Student: What is the starting design, and how does it sit on its target, a DUF2538 family protein from Paenibacillus?

Target: MYFYNEYHQFNFHVMLEKYPIAQQNAEYRVACYIVAHPEIYEKATRKSWENIFDEWMDTEDFSRGIQLLIDLGLHLYGGGFHRFDLLYGIETWDIGNYSVFKQACEIRKSFA

Starting minibinder: MMSTLELLQYVEALLLKRIEEVKEEIEELEESGAAETEEGAERYDYYRRKLPRLRALLKKVREDLAEARAKEAAAQ

Here is the predicted structure of the unmutated complex.
């Protein structure tokens, strides 16, 4: 399984402990994987975590590339209702965040 | 639902199209002389930095494609 760095991997395990359903549910697992990204996780932990995607999405500032990963997470978590611009993502992401995108899609597909 | 192979093929196609568009922008800025103007120079520098990044990503996508194709072949 690909992780952006060691913090991403550590954060993911913490997310799985907080949301155990993600161990058996692809929608929850991909949401946990995205939010575990260190640039997302750091800001999300400043707020309450009742839901995986919560008020931190609207109250914190994110770079374009990170916002696109959040949009991807919402898209994969919500069954496709949230729009996601793949071309804009490909234009913006470095190789590490492209690899996060690829892994997120693989997580969602393994339990579809 | 799109397979990993189908997803990566789509990503490669988008990336190839974008690389060609960026190359065309660079060539147009050079041919018109706009690259030597204040405003055009900023766009020229932007595209010239973007192109190698897109090519590096394309290389990675193609490595991932080769891996995905090998996995499908082994599953037969």
């Amino acid at each position: 399984m690909y992780f952006y760095n060691e913090y991403h991997q550590f954060n993911f395990h913490v997310m799985l402990e907080k949301y155990p359903i993600a161990q058996q549910n692809a929608e929850y697992r991909v949401a946990c994987y995205i939010v575990a990204h260190p640039e997302i996780y750091e800001k999300a932990t400043r707020k309450s975590w009742e839901n995986i995607f919560d008020e931190w999405m609207d109250t914190e500032d994110f770079s374009r590339g990170i916002q696109l990963l959040i949009d991807l997470g919402l898209h994969l978590y919500g069954g496709g209702f949230h729009r996601f611009d793949l071309l804009y993502g490909i234009e913006t992401w470095d190789i590490g965040n492209y690899s996060v995108f690829k892994q997120a899609c693989e997580i969602r597909k393994s339990f579809a | 639902m799109m397979s990993t192979l189908e997803l990566l093929q789509y990503v490669e196609a988008l990336l190839l199209k974008r690389i060609e568009e960026v190359k065309e922008e660079i060539e147009e800025l050079e041919e018109s002389g706009a690259a030597e103007t204040e405003e055009g120079a900023e766009r020229y520098d932007y595209y010239r930095r973007k192109l190698p990044r897109l090519r590096a990503l394309l290389k990675k996508v193609r490595e991932d494609l080769a891996e995905a194709r090998a996995k499908e072949a082994a599953a037969q």

Tutor: Every structure and change in binding here is predicted, not measured. The binder has 76 residues, so all higher numbers I mention belong to the target.

On binder helix 1, L7 and V11 meet target F101, Y10 and L14 cover L86, L15 touches I90, and R18 forms a salt bridge with E91. On helix 2, L57, K60, V61 and D64 gather around target Y98.

Student: Is this binder improved by T4S/L14Y/D64E?

Tutor: It appears not; predicted binding worsens greatly. L14 normally rests against target L86, while D64 hydrogen-bonds to Y98. A bulky tyrosine or a longer acid may not fit, but the design has no reliable placement to show which.

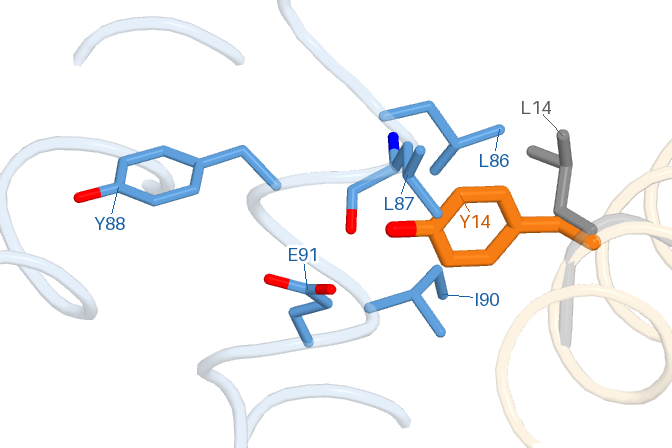
L14Y overlaid on the starting pose near target L86 and I90, with the old side chain gray, the new orange and target residues blue. Dashes in these pictures mark polar contacts in a single prediction; a bond that most other predictions lack is treated as absent in the text.

Student: Evaluate the effect of M1F/T4K/L8Y/D64W on affinity.

Tutor: Predicted affinity decreases sharply, and no clear binding mode emerges. L8 and D64 both contact target K102, so two aromatic rings could crowd it. Tryptophan also removes the carboxylate that bonds to Y98.

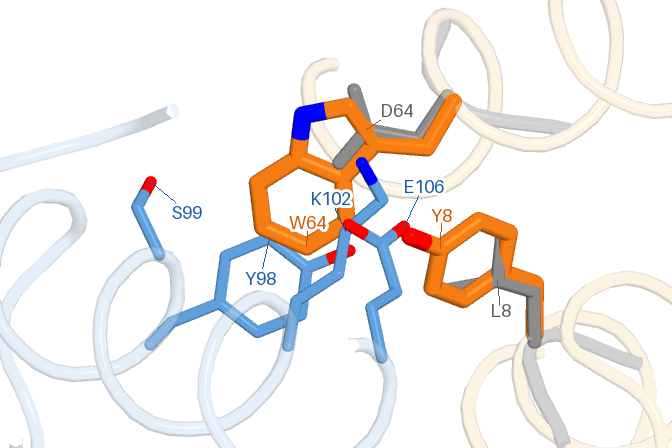
D64W and L8Y overlaid on the starting pose near target Y98 and K102.

Student: Might L7R/L8I/K50N be expected to bind more poorly?

Tutor: Yes, far poorer binding is expected, with the pose left uncertain. L7 lies against target F101 and C105, a nonpolar patch that probably resists arginine's charge. Changing L8's contact with K102 or K50's bond to the E91 backbone may also cost something.

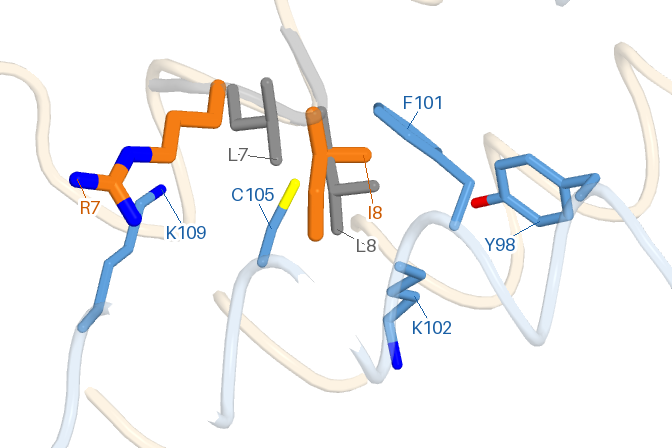
L7R and L8I overlaid on the starting pose near target F101, K102 and C105.

Student: Does L15S/R53N/K59P/L65I strengthen binding?

Tutor: Yes, it is predicted to, and this design becomes the incumbent, the one further mutations build on. On helix 2, R53 only grazes the target, whereas N53 hydrogen-bonds to the backbone of E91 and W93, where a helix gives way to a loop. A short amide plausibly suits that edge.

Binder Y46 and K50 gain hydrogen bonds to E91 and T92 respectively, although R18 loses its packing against E91 and S15 scarcely reaches I90. Positions 59 and 65 make no lasting contact. N53 is the likeliest contributor, but it is not isolated.

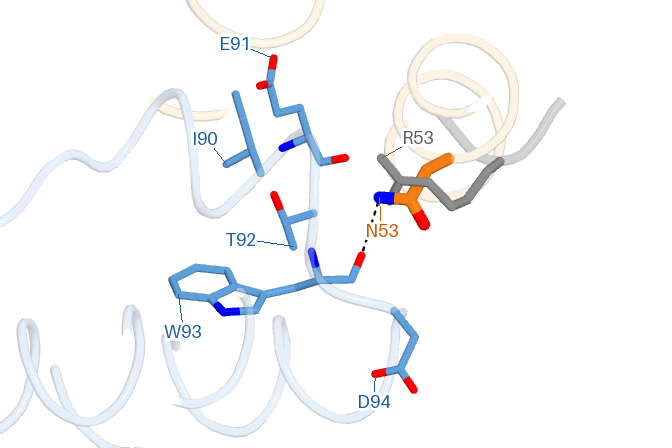
R53N beside target E91, T92 and W93.

Student: Is the incumbent improved by A35S/K50A/L54M?

Tutor: It appears so in the prediction, and all three carry forward. A50 gives up lysine's hydrogen bond to target T92 but still touches E91. M54 meets I90 and E91 as leucine does, and loop residue 35 stays off the target. Meanwhile Y46 settles against E91 and T92, and N53 adds a bond to the I90 backbone. Perhaps a smaller residue 50 lets its neighbours seat better.

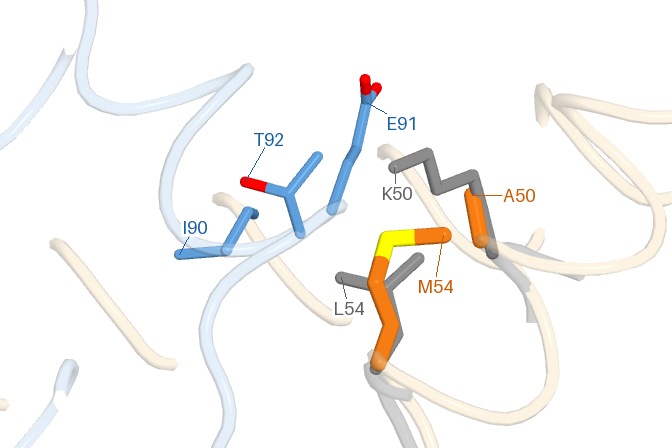
L54M and K50A beside target I90, E91 and T92.

Student: Evaluate the effect of M1S/S15A/A66E on affinity.

Tutor: Computed affinity increases, making this the incumbent. The contacts don't explain why. Positions 1 and 66 have no steady partner before or after, residue 15 still just brushes target I90, and a hydrogen bond from binder T4 to K109 disappears. Alanine may stabilize helix 1 better than serine.

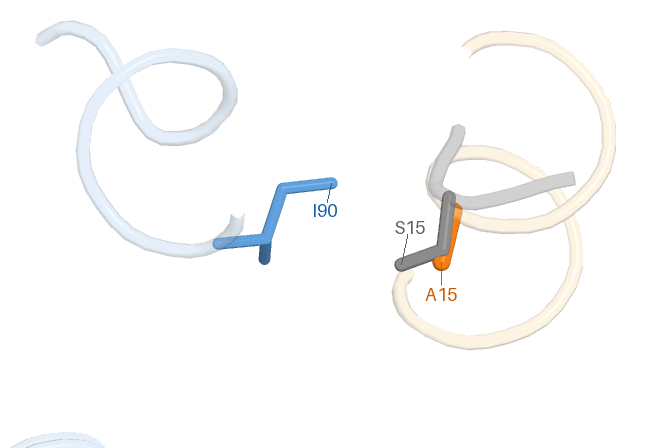
S15A beside target I90.

Student: Might V11A/M54F/L57R bind more poorly?

Tutor: Yes, much poorer binding is expected, without a dependable pose. L57 nestles among target I90, I95 and Y98, probably a poor place for a charge. Alanine also offers F101 less surface than V11 does, and phenylalanine may be too rigid to replace M54.

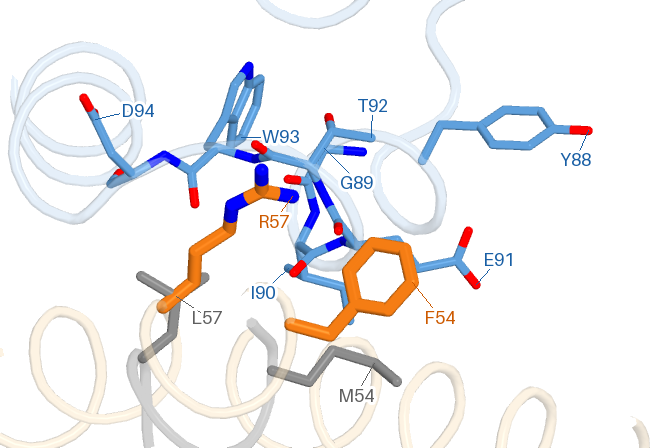
L57R and M54F overlaid on the incumbent's pose near target I90, E91 and W93.

Student: Does V11Y/R18A/A50G/D64N strengthen binding?

Tutor: No, modelled binding gets far weaker, and the binder cannot be placed with confidence. The mutations remove the charges behind the incumbent's salt bridges from R18 to target E91 and from D64 to K102. Tyrosine may also overfill V11's space against F101.

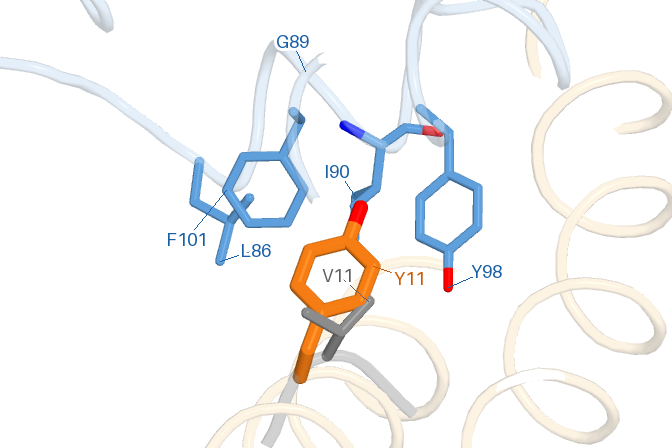
V11Y overlaid on the incumbent's pose near target I90, Y98 and F101.

Student: Is the binder improved by T4D/R18Y/L57M?

Tutor: It appears not; predicted binding is much worse, and the arrangement is unresolved. Tyrosine cannot reproduce R18's salt bridge to target E91, and methionine, though nonpolar, may fit L57's site less snugly. T4 only skims E106 and K109, so its role is unclear.

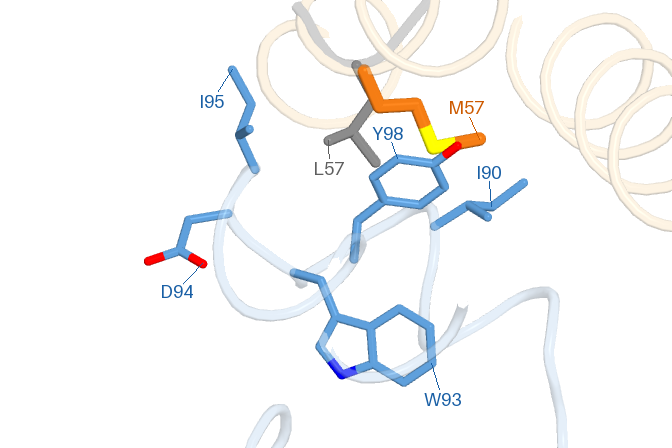
L57M overlaid on the incumbent's pose near target I90, I95 and Y98.

Student: Evaluate the effect of L8K/A50V/V61L/D64E on affinity.

Tutor: Predicted affinity falls steeply, with no trustworthy pose. Lysine at 8 would put a positive charge beside target K102, inviting repulsion. The other mutations enlarge side chains already touching the target, A50 at E91 and V61 and D64 at Y98, so crowding is also plausible.

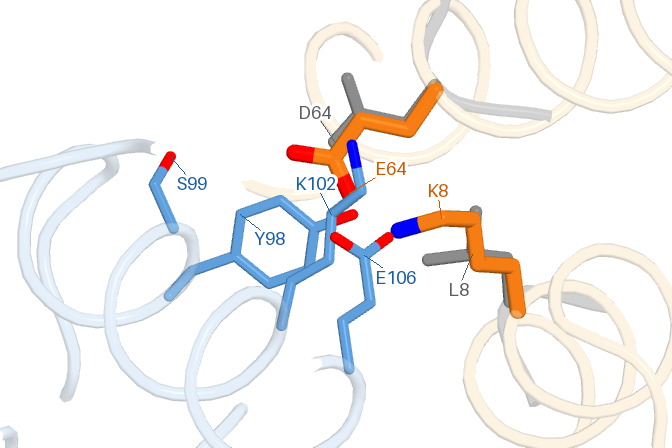
D64E and L8K overlaid on the incumbent's pose near target Y98 and K102.

Student: Might R18G/A50E/M54Y be expected to bind more poorly?

Tutor: Yes, far poorer binding is expected. All three original residues contact target E91. The new geometry is uncertain, but that glutamate would lose its positive partner while gaining an acidic neighbour and a bulky ring. Glycine may loosen helix 1 as well.

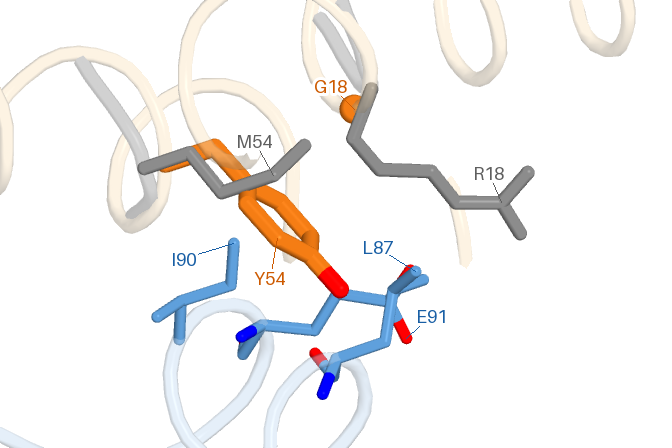
M54Y and R18G overlaid on the incumbent's pose near target L87, I90 and E91.

Student: Does R18P/N53Q/L57I/K60M strengthen binding?

Tutor: No, predicted binding gets much weaker, and no convincing complex forms. Proline removes the salt bridge to target E91 and could distort helix 1. The rest alter N53's reach to the target backbone and the side chains covering I95 and Y98, so the blame cannot be divided.

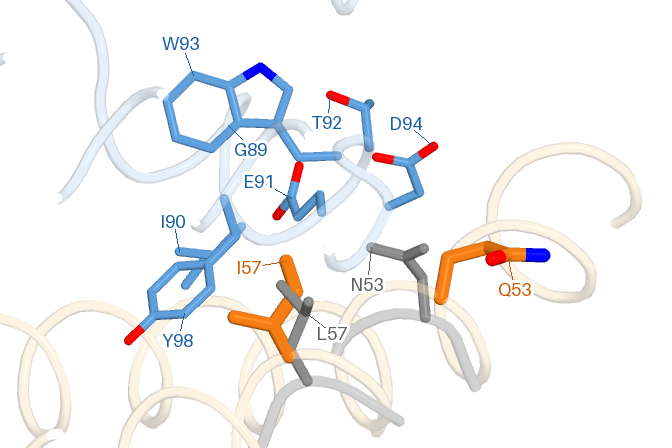
N53Q and L57I overlaid on the incumbent's pose near target I90, W93 and Y98.

Student: Is the binder improved by S35A/N53Q/M54L/I65V?

Tutor: It appears not; computed binding worsens. N53 bonds to the backbone of target I90, E91 and W93, whereas Q53 lies along that stretch but keeps only the W93 bond. Its extra methylene probably misplaces the amide. L54 retains methionine's partners, A50 loses contact with E91, and positions 35 and 65 remain outside the interface.

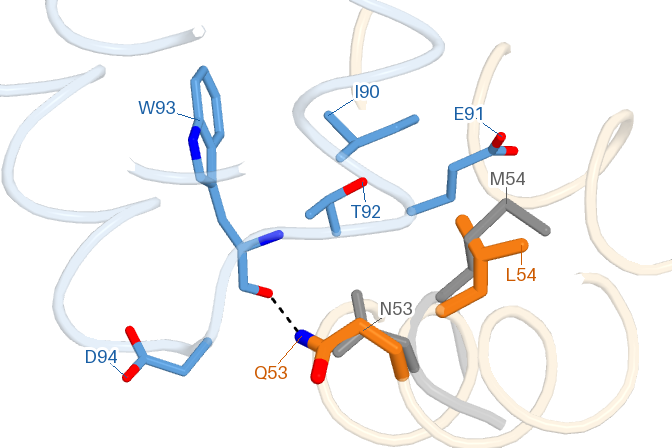
N53Q and M54L beside target I90, E91 and W93.

Student: Evaluate the effect of A15K/L57H/D64E on affinity.

Tutor: Expected affinity decreases greatly, leaving the pose undefined. Histidine brings polarity to L57's nonpolar site, and lysine puts a charge near target I90. Glutamate might overshoot D64's partners, Y98 and K102, though D64E always comes with other suspects.

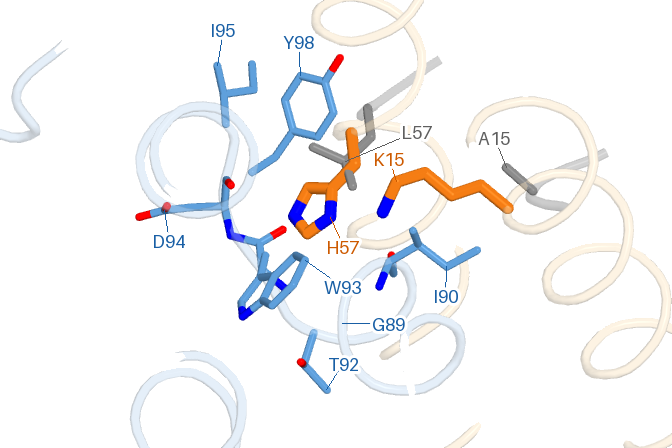
L57H and A15K overlaid on the incumbent's pose near target I90, I95 and Y98.

Student: Might E20A/N53Q/M54L/A56K bind more poorly?

Tutor: Yes, poorer binding is expected. Q53 again loses the backbone bonds to target I90 and E91. Binder L8 also slips from K102, and L57 from I95. Position 20 stays out of contact, and 56 still only grazes I95. The repeated decline points to N53Q/M54L, with the contacts implicating glutamine more.

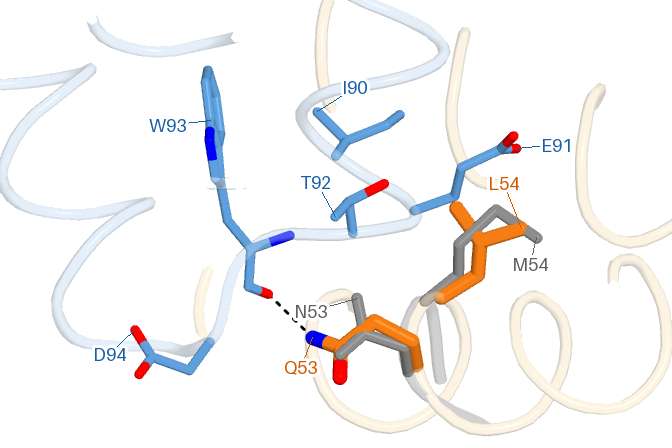
N53Q and M54L beside the target stretch from I90 to D94.

Student: Does S3M/L14M/A56G strengthen binding?

Tutor: No, predicted binding gets weaker. M3 makes fuller contact with target K109, but M14 loses leucine's contact with I90 while keeping L86 and L87. G56 remains marginal at I95 and may make helix 2 more flexible. Also lost are M2's backbone bond to K109, K60's contact with I95 and E67's salt bridge to K102.

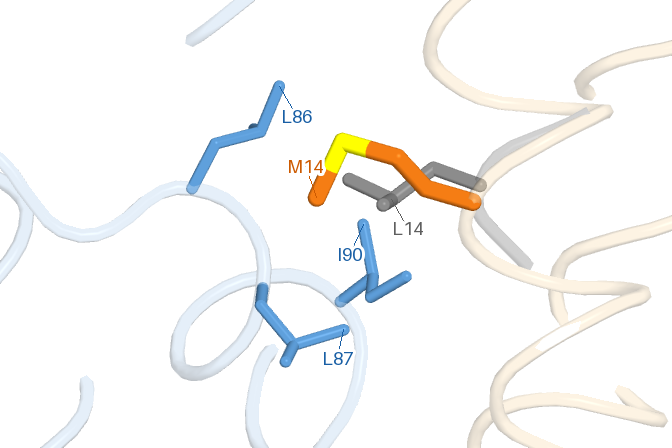
L14M beside target L86, L87 and I90.

Student: Which design comes out best?

Tutor: The incumbent carrying M1S/L15A/A35S/K50A/R53N/L54M/K59P/L65I/A66E. It is predicted to bind far better than the start, with a confidently modelled interface.

Its sequence: SMSTLELLQYVEALALKRIEEVKEEIEELEESGASETEEGAERYDYYRRALPNMRALLPKVREDIEEARAKEAAAQ

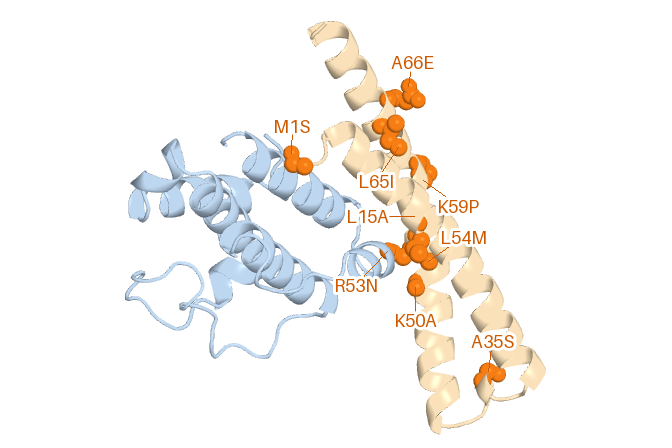
The final complex, with the target pale blue, the binder pale orange and side chains that differ from the start as orange spheres.

Student: What does this target want from a binder?

Tutor: The predictions favor a closely fitted nonpolar core: binder L7 and V11 against target F101, L14 across L86, L87 and I90, M54 at I90, and L57 among I90, I95 and Y98. Around it, they favor arginine at 18 to pair with E91, and aspartate at 64 to engage Y98 and K102. Along target I90 to W93, they favor a short amide at 53 bonding to the backbone, with a small A50 and a hydrogen-bonding Y46 alongside.

They disfavor designs that put charges or large rings into that core, remove R18, or lengthen residues 53 or 64. Because the mutations come in groups, each single-position preference remains an inference.